Designing a nanobody against ClpS

The target is the ATP-dependent Clp protease adapter protein ClpS from Nostocales: MSVETIEKRSTSRQLAPRYRVLLHNDDYNSMEYVVKVLMTTVTSITQPQAVSIMMEAHHNGLALVISCAQEHAEFYCETLTNHGLISTIEPDE

The starting nanobody, numbered sequentially, is: QVQLVESGGGLVQAGGSLRLSCAASGSISDLAEWGWYRQAPGKQRELVAAIFYDDFRLYADSVKGRFTLSRDNAKNTVYLQMNSLKPEDTAVYYCNVFRSDEYWGQGTQVTVSS

Predicted structure:
Amino acid sequence: MSVETIEKRSTSRQLAPRYRVLLHNDDYNSMEYVVKVLMTTVTSITQPQAVSIMMEAHHNGLALVISCAQEHAEFYCETLTNHGLISTIEPDE
Amino acid sequence: QVQLVESGGGLVQAGGSLRLSCAASGSISDLAEWGWYRQAPGKQRELVAAIFYDDFRLYADSVKGRFTLSRDNAKNTVYLQMNSLKPEDTAVYYCNVFRSDEYWGQGTQVTVSS
């Protein structure tokens, strides 16, 4: 009967540009504090994921926290920075 | 599917030593990160030690100098050598593997008596 109903469920959805939230190396904050701030700021990440991000930033100077819509990325970056971490955002191409 | 099995926990007097092992069943990426976490009653789970894929290691300040994390890739196993144990080290210790997926062991109890 309605094969067209399935096909008419088309992709008219609007996608916002994505931004990467980055964490930079930080020699002042303890590992435990960095992990806590990451988890409370970006509640979708788990403890091992936060540890991985922190280790990558510490070891390689820079780590990706999350890729998201610009408004959320700005919020995360501001919140991380307000808690004493070093964070930036950049477009996710 | 990967299962992590911890072993080596138990009851020990303060100042003593234990060696925890965590063996993975199944294929683990050589880019995986391994970690030991612990949780004492009424407290949040905390990182004890972690090893990055290139053997870079981090330790919690409370265990630095007393605990040593090592890895045997041929056996898909990590070890936590715990020396100079204190009652404050009493907790359930959990092994974790993280890369694309996240795997946890069931935990092993470590009890350090005074």

All structures and binding effects here are computed estimates, untested by experiment.

Binder E33 hydrogen-bonds to target S52, binder D54 to target H59, and binder L58 rests on target M31, M54 and M55. Do E33→A, D54→N and L58→I give ClpS a stronger partner than the starting design?

Result: No, a far weaker one is predicted. No reliable binding pose emerges, so contacts cannot explain it, though alanine necessarily gives up the side-chain hydrogen bond.

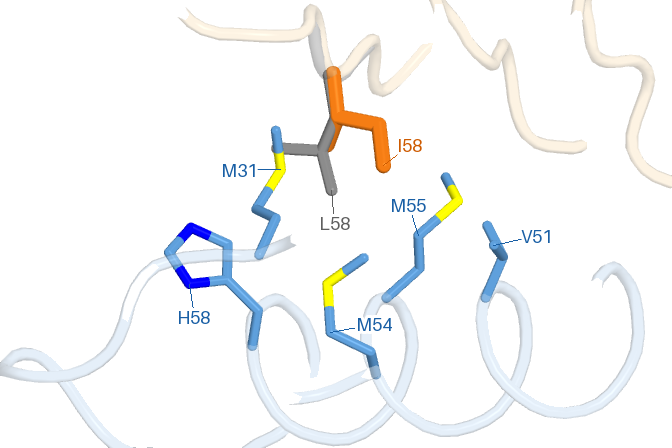
L58→I overlaid on the earlier pose near target M31, M54 and M55, with the old side chain gray, the new orange and target residues blue. These views use one predicted model apiece and draw its polar contacts as dashes; some don't hold up in repeat predictions, and the text doesn't count them.

Binder F56 touches target H58, binder Y59 grazes target M31, and binder N96 meets target P48. Is the mutant F56→M, L58→V, Y59→S, N96→F better, worse or the same?

Result: Worse, in the model. The nanobody docks differently, with V58 on target Q47 and P48, and F96 on target M31 and M55. Phenylalanine may be too bulky for asparagine's place.

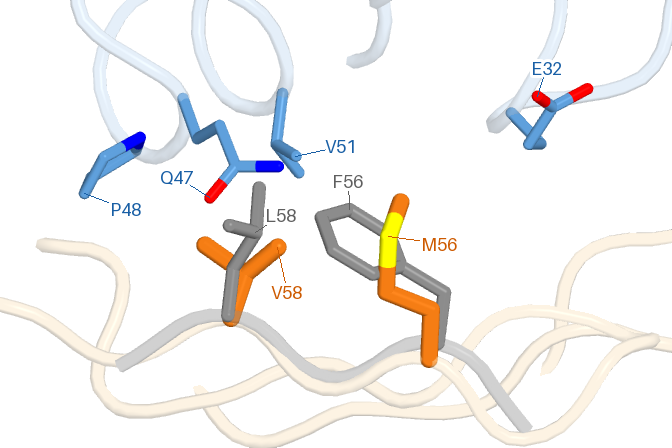
L58→V and F56→M near target Q47 and P48, with the old binder overlaid.

Binder F52 lies against target M55, E56 and H59, while binder Y53 brushes target N60. Would E33→A, F52→L and Y53→F make binding weaker or stronger?

Result: Much weaker, the prediction says. With no dependable pose, the cause is unclear, although E33→A is again present.

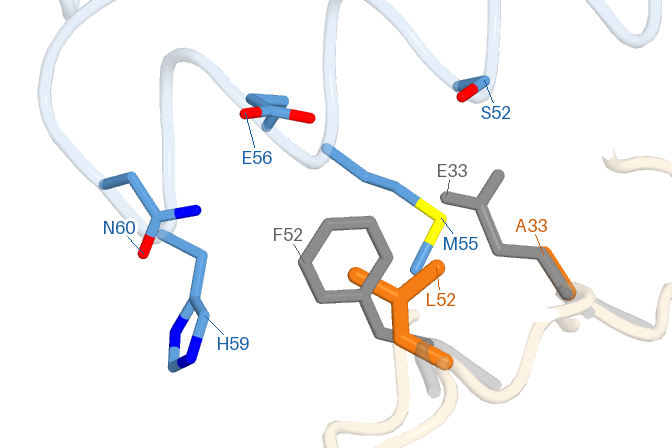
F52→L and E33→A on the earlier pose, near target S52, M55 and H59.

Binder I51 skims target M55, and binder F98 covers target P48, Q49 and S52. Are E33→D, I51→V, Y59→F and F98→Y predicted to strengthen or weaken binding?

Result: To weaken it. Binder Y98 keeps the ring's contacts, but D33, probably too short, loses the bond to target S52. Binder F52 also leaves target E56 and H59.

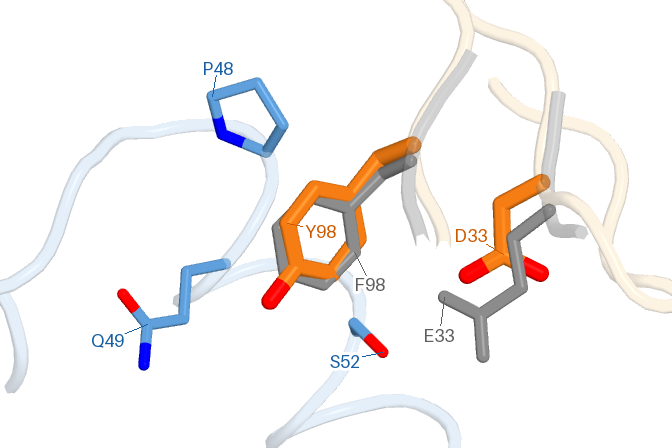
F98→Y and E33→D beside target P48, Q49 and S52.

Binder E33 and F98 both touch target S52, and binder F56 leans on target H58. How do E33→Q, F56→D and F98→Y affect affinity?

Result: Predicted affinity increases, and this mutant becomes the incumbent, the base for further swaps. Binder Q33 hydrogen-bonds to the backbone of target P48 and S52, while Y98 keeps its contacts and D56 only grazes the target. Glutamine plausibly helps because its amide, unlike glutamate's carboxylate, can donate to backbone carbonyls, though no swap is isolated.

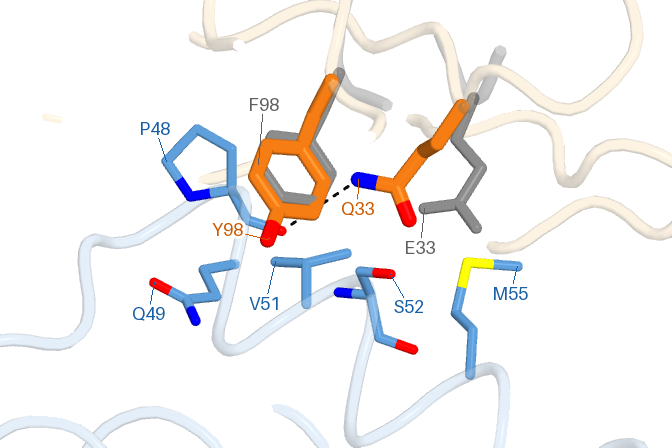
E33→Q and F98→Y beside target P48, Q49 and S52.

Binder E102 hydrogen-bonds to target T46, and binder R57 brushes target M55. Do F52→L, D54→K, R57→T and E102→D make a stronger partner than the incumbent?

Result: No, a weaker one is expected. Binder D102 keeps its bond, but L52 reaches only target M55 and binder K54 makes no lasting contact. Losing hold of target H59 probably contributes.

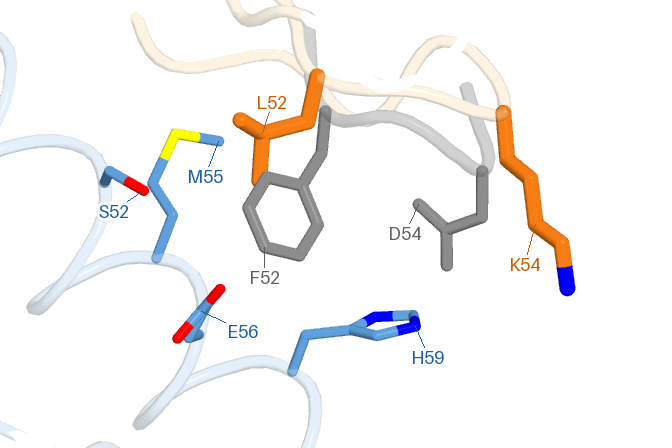
F52→L and D54→K beside target M55, E56 and H59.

Binder Q33 holds the target's backbone, whereas binder R99 has no stable contact. Is Q33→A, F52→L, R99→K, E102→D better, worse or the same for binding?

Result: Far worse by prediction, with no trustworthy pose. Alanine cannot make glutamine's side-chain bonds, a plausible but unisolated cause.

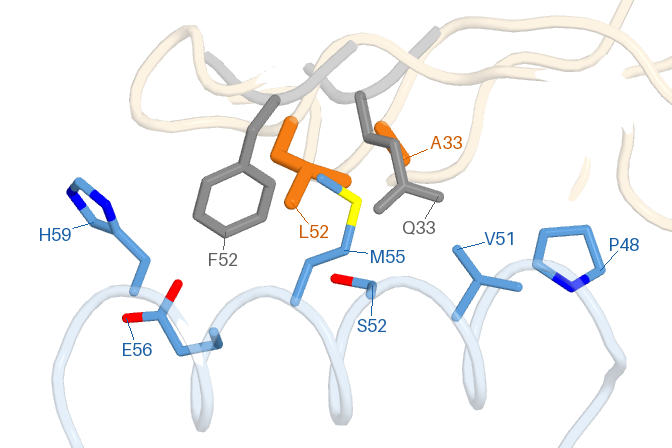
F52→L and Q33→A on the earlier pose, near target P48, S52 and M55.

Binder D56 grazes target M55, H58 and H59, and binder N96 sits against target P48. Would the D56→L, N96→G mutant bind more weakly or more strongly?

Result: Much more weakly, as modelled. Binder L56 settles on target M55 and H58, but binder G96 loses target P48. That loss, or glycine's flexibility at the base of CDR3, may outweigh the new packing.

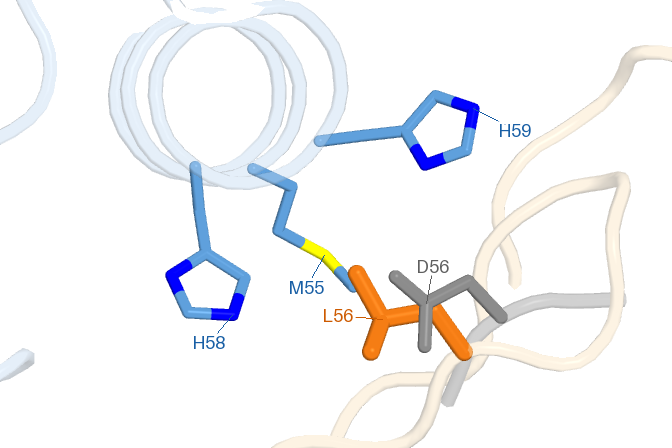
D56→L beside target M55, H58 and H59.

Binder F52 and L58 share target M55, while binder N96 and E102 share target P48. Are F52→H, L58→I, N96→S and E102→D predicted to strengthen or weaken binding?

Result: To weaken it greatly. No credible pose shows why, but disturbing both patches together may be too much.

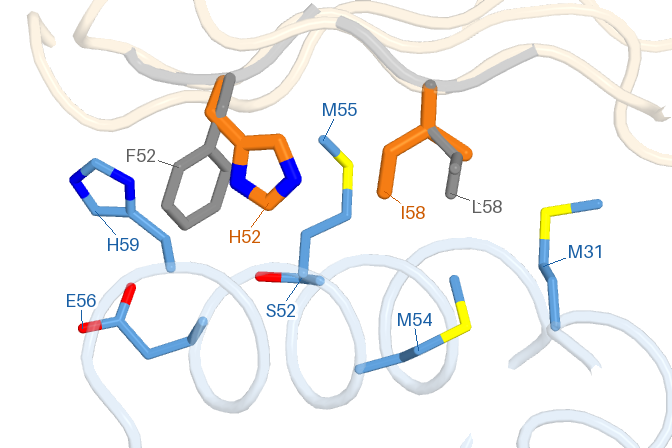
F52→H and L58→I on the earlier pose, near target M31, M55 and H59.

Binder F52, D56, L58 and Y59 face the surface around target M31 and M55. What do F52→Y, D56→S, L58→F and Y59→W do to affinity?

Result: Computed affinity falls sharply. Three larger rings might crowd CDR2, but the pose is too uncertain to tell.

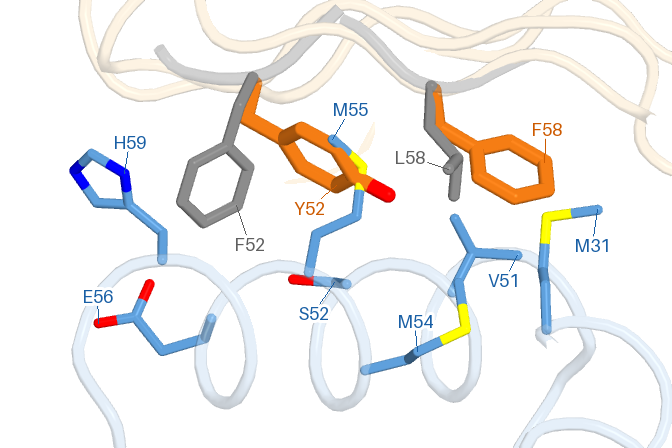
F52→Y and L58→F on the earlier pose, near target M31, M55 and H59.

Binder A50 lightly contacts target V51 and M55, while binder D54 and E102 bond to target H59 and T46, respectively. Do A50→D, D54→E and E102→R give ClpS a stronger partner?

Result: No, a much weaker one is predicted, without a settled pose. A charge beside nonpolar target V51 and M55 is one possible cost.

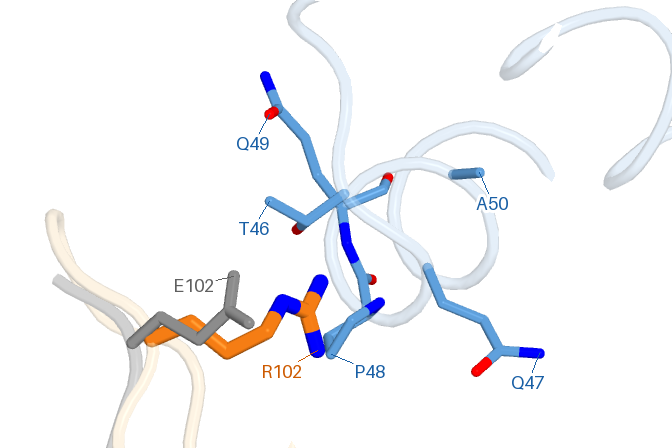
E102→R on the earlier pose, near target T46 and P48.

Binder F52 spans target M55, E56 and H59, and binder D54 bonds to that histidine. Is F52→S, D54→Y better, worse or the same as the incumbent?

Result: Better in the model, so both swaps carry forward. Binder S52 touches only target M55, but binder Y54 hydrogen-bonds to target E56 and N60 and lies against H59 and N60. Binder D56 gains a bond to target H59. The small serine may make room for tyrosine's ring.

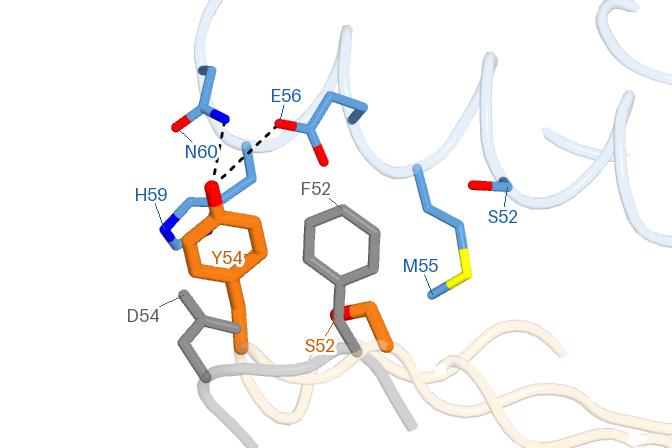
F52→S and D54→Y beside target M55, E56, H59 and N60.

Binder Y54 and D56 now hold target H59, and binder Y98 covers target P48, Q49 and S52. Would Y54→V, D56→E and Y98→F make binding weaker or stronger?

Result: Far weaker, by prediction. The pose shifts, putting binder V54 on target G84, binder E56 on target N82 and H83, and binder F98 on target Y28, N29 and S30. Valine cannot replace tyrosine's hydrogen bonds, which may unmoor CDR2.

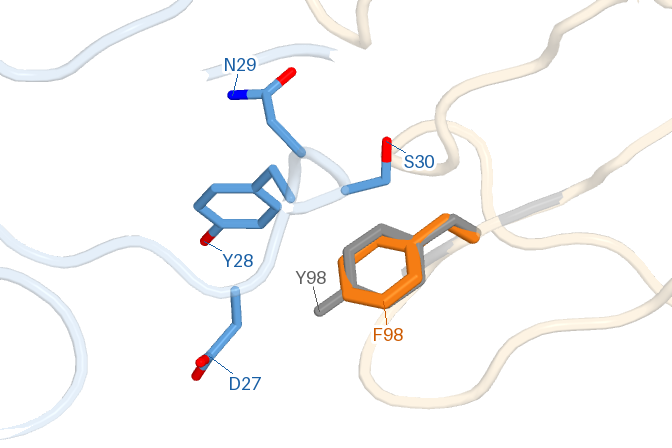
Y98→F near target Y28, N29 and S30, with the old binder overlaid.

Binder Y53, R99 and D101 lack lasting target contacts, unlike Y98. Are Y53→P, Y98→L, R99→Q and D101→G predicted to strengthen or weaken binding?

Result: To strengthen it, and all four join the incumbent. Binder L98 keeps target P48 and Q49, suggesting that a ring is unnecessary, and the other three remain out of contact. Contacts do not explain the gain; loop shape might.

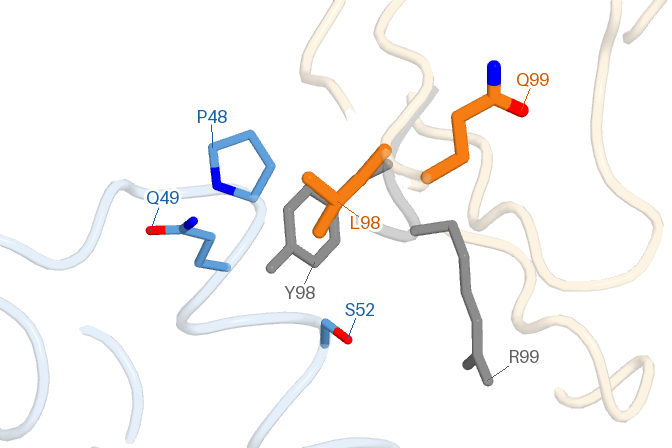
Y98→L and R99→Q with target P48, Q49 and S52.

Binder L58 nestles among target M31, M54 and M55, and binder E102 bonds to target T46. How do L58→M and E102→N affect affinity?

Result: Predicted affinity is about the same, and the incumbent stays. Binder M58 keeps the methionines and adds target H58, while binder N102 loses the bond. The swaps may offset each other, or both may matter little.

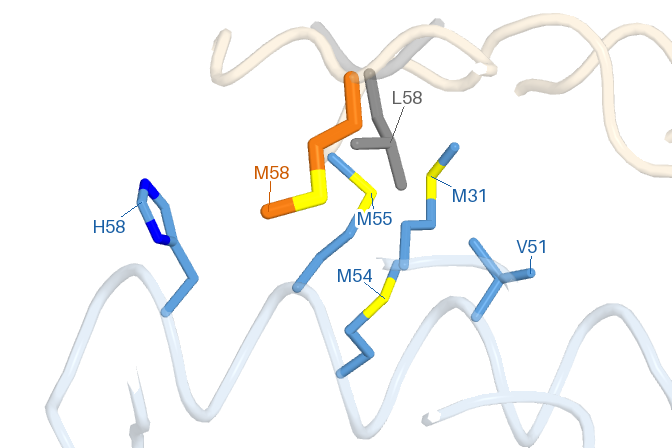
L58→M beside target M31, M54, M55 and H58.

Binder A50 and S52 adjoin target M55, and binder Y54 bonds to target E56 and N60. Do A50→G, S52→D and Y54→H make a stronger partner?

Result: No, a weaker one is expected. Binder D52 still meets target M55. Binder H54 bonds to target H59 but no longer to E56 or N60, probably for lack of reach.

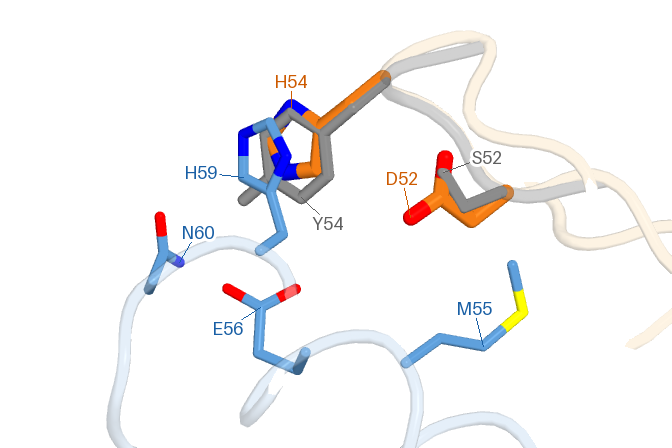
Y54→H and S52→D beside target M55, E56, H59 and N60.

Binder Y54 rests on target H59, binder Y59 skims target M31, and binder L98 touches target P48 and Q49. Is Y54→R, Y59→L, L98→N better, worse or the same?

Result: Worse, as computed. Binder R54 forms a salt bridge with target E56 but loses the N60 bond, and binder N98 loses target Q49. The charge pair apparently cannot compensate.

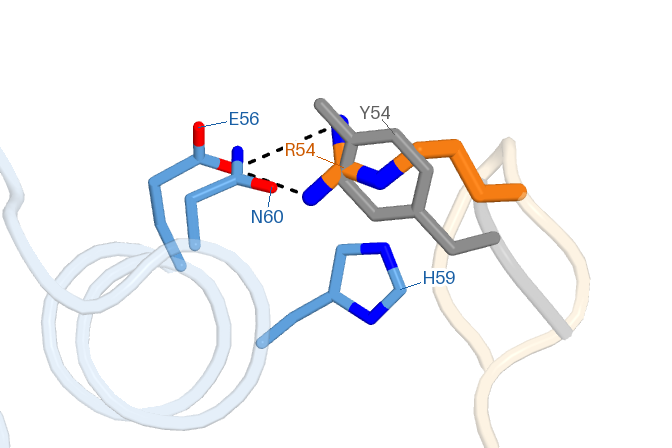
Y54→R beside target E56, H59 and N60.

The best design carries E33→Q, F52→S, Y53→P, D54→Y, F56→D, F98→L, R99→Q and D101→G, has a confidently modelled interface, and is predicted to bind far better than the start: QVQLVESGGGLVQAGGSLRLSCAASGSISDLAQWGWYRQAPGKQRELVAAISPYDDRLYADSVKGRFTLSRDNAKNTVYLQMNSLKPEDTAVYYCNVLQSGEYWGQGTQVTVSS

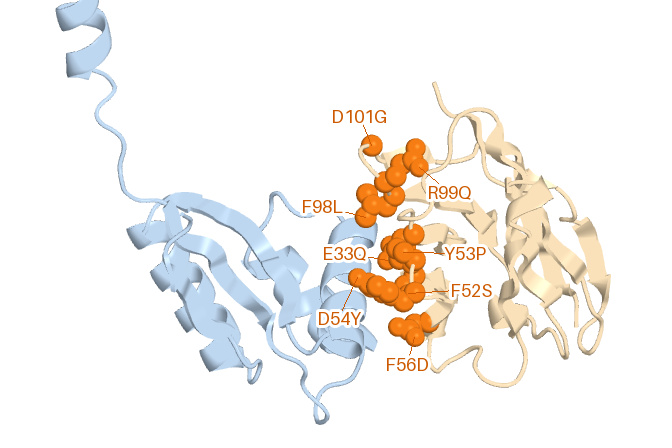
The final complex, with the target pale blue, the binder pale orange and changed side chains as orange spheres.

On this mostly helical site, the predictions favor nonpolar packing supported by hydrogen bonds. Binder Y37, N96, L98 and W104 surround target P48, while binder L47 and L58 cover target V51 and the methionines M31, M54 and M55. Leucine or methionine suits binder position 58. For hydrogen bonds, the predictions favor glutamine at binder 33 for the target's backbone, tyrosine at 54 for target E56 and N60, paired with a small serine at binder 52, and aspartate at 56 for target H59. Binder R45 and E102 bond to target Q47 and T46, though the latter bond may be dispensable.

The predictions disfavor mutants that shorten binder Q33, replace N96 or Y54, put a charge at 50, or place a beta-branched or aromatic residue at 58. Each of those swaps comes with others, so their individual costs remain inferences.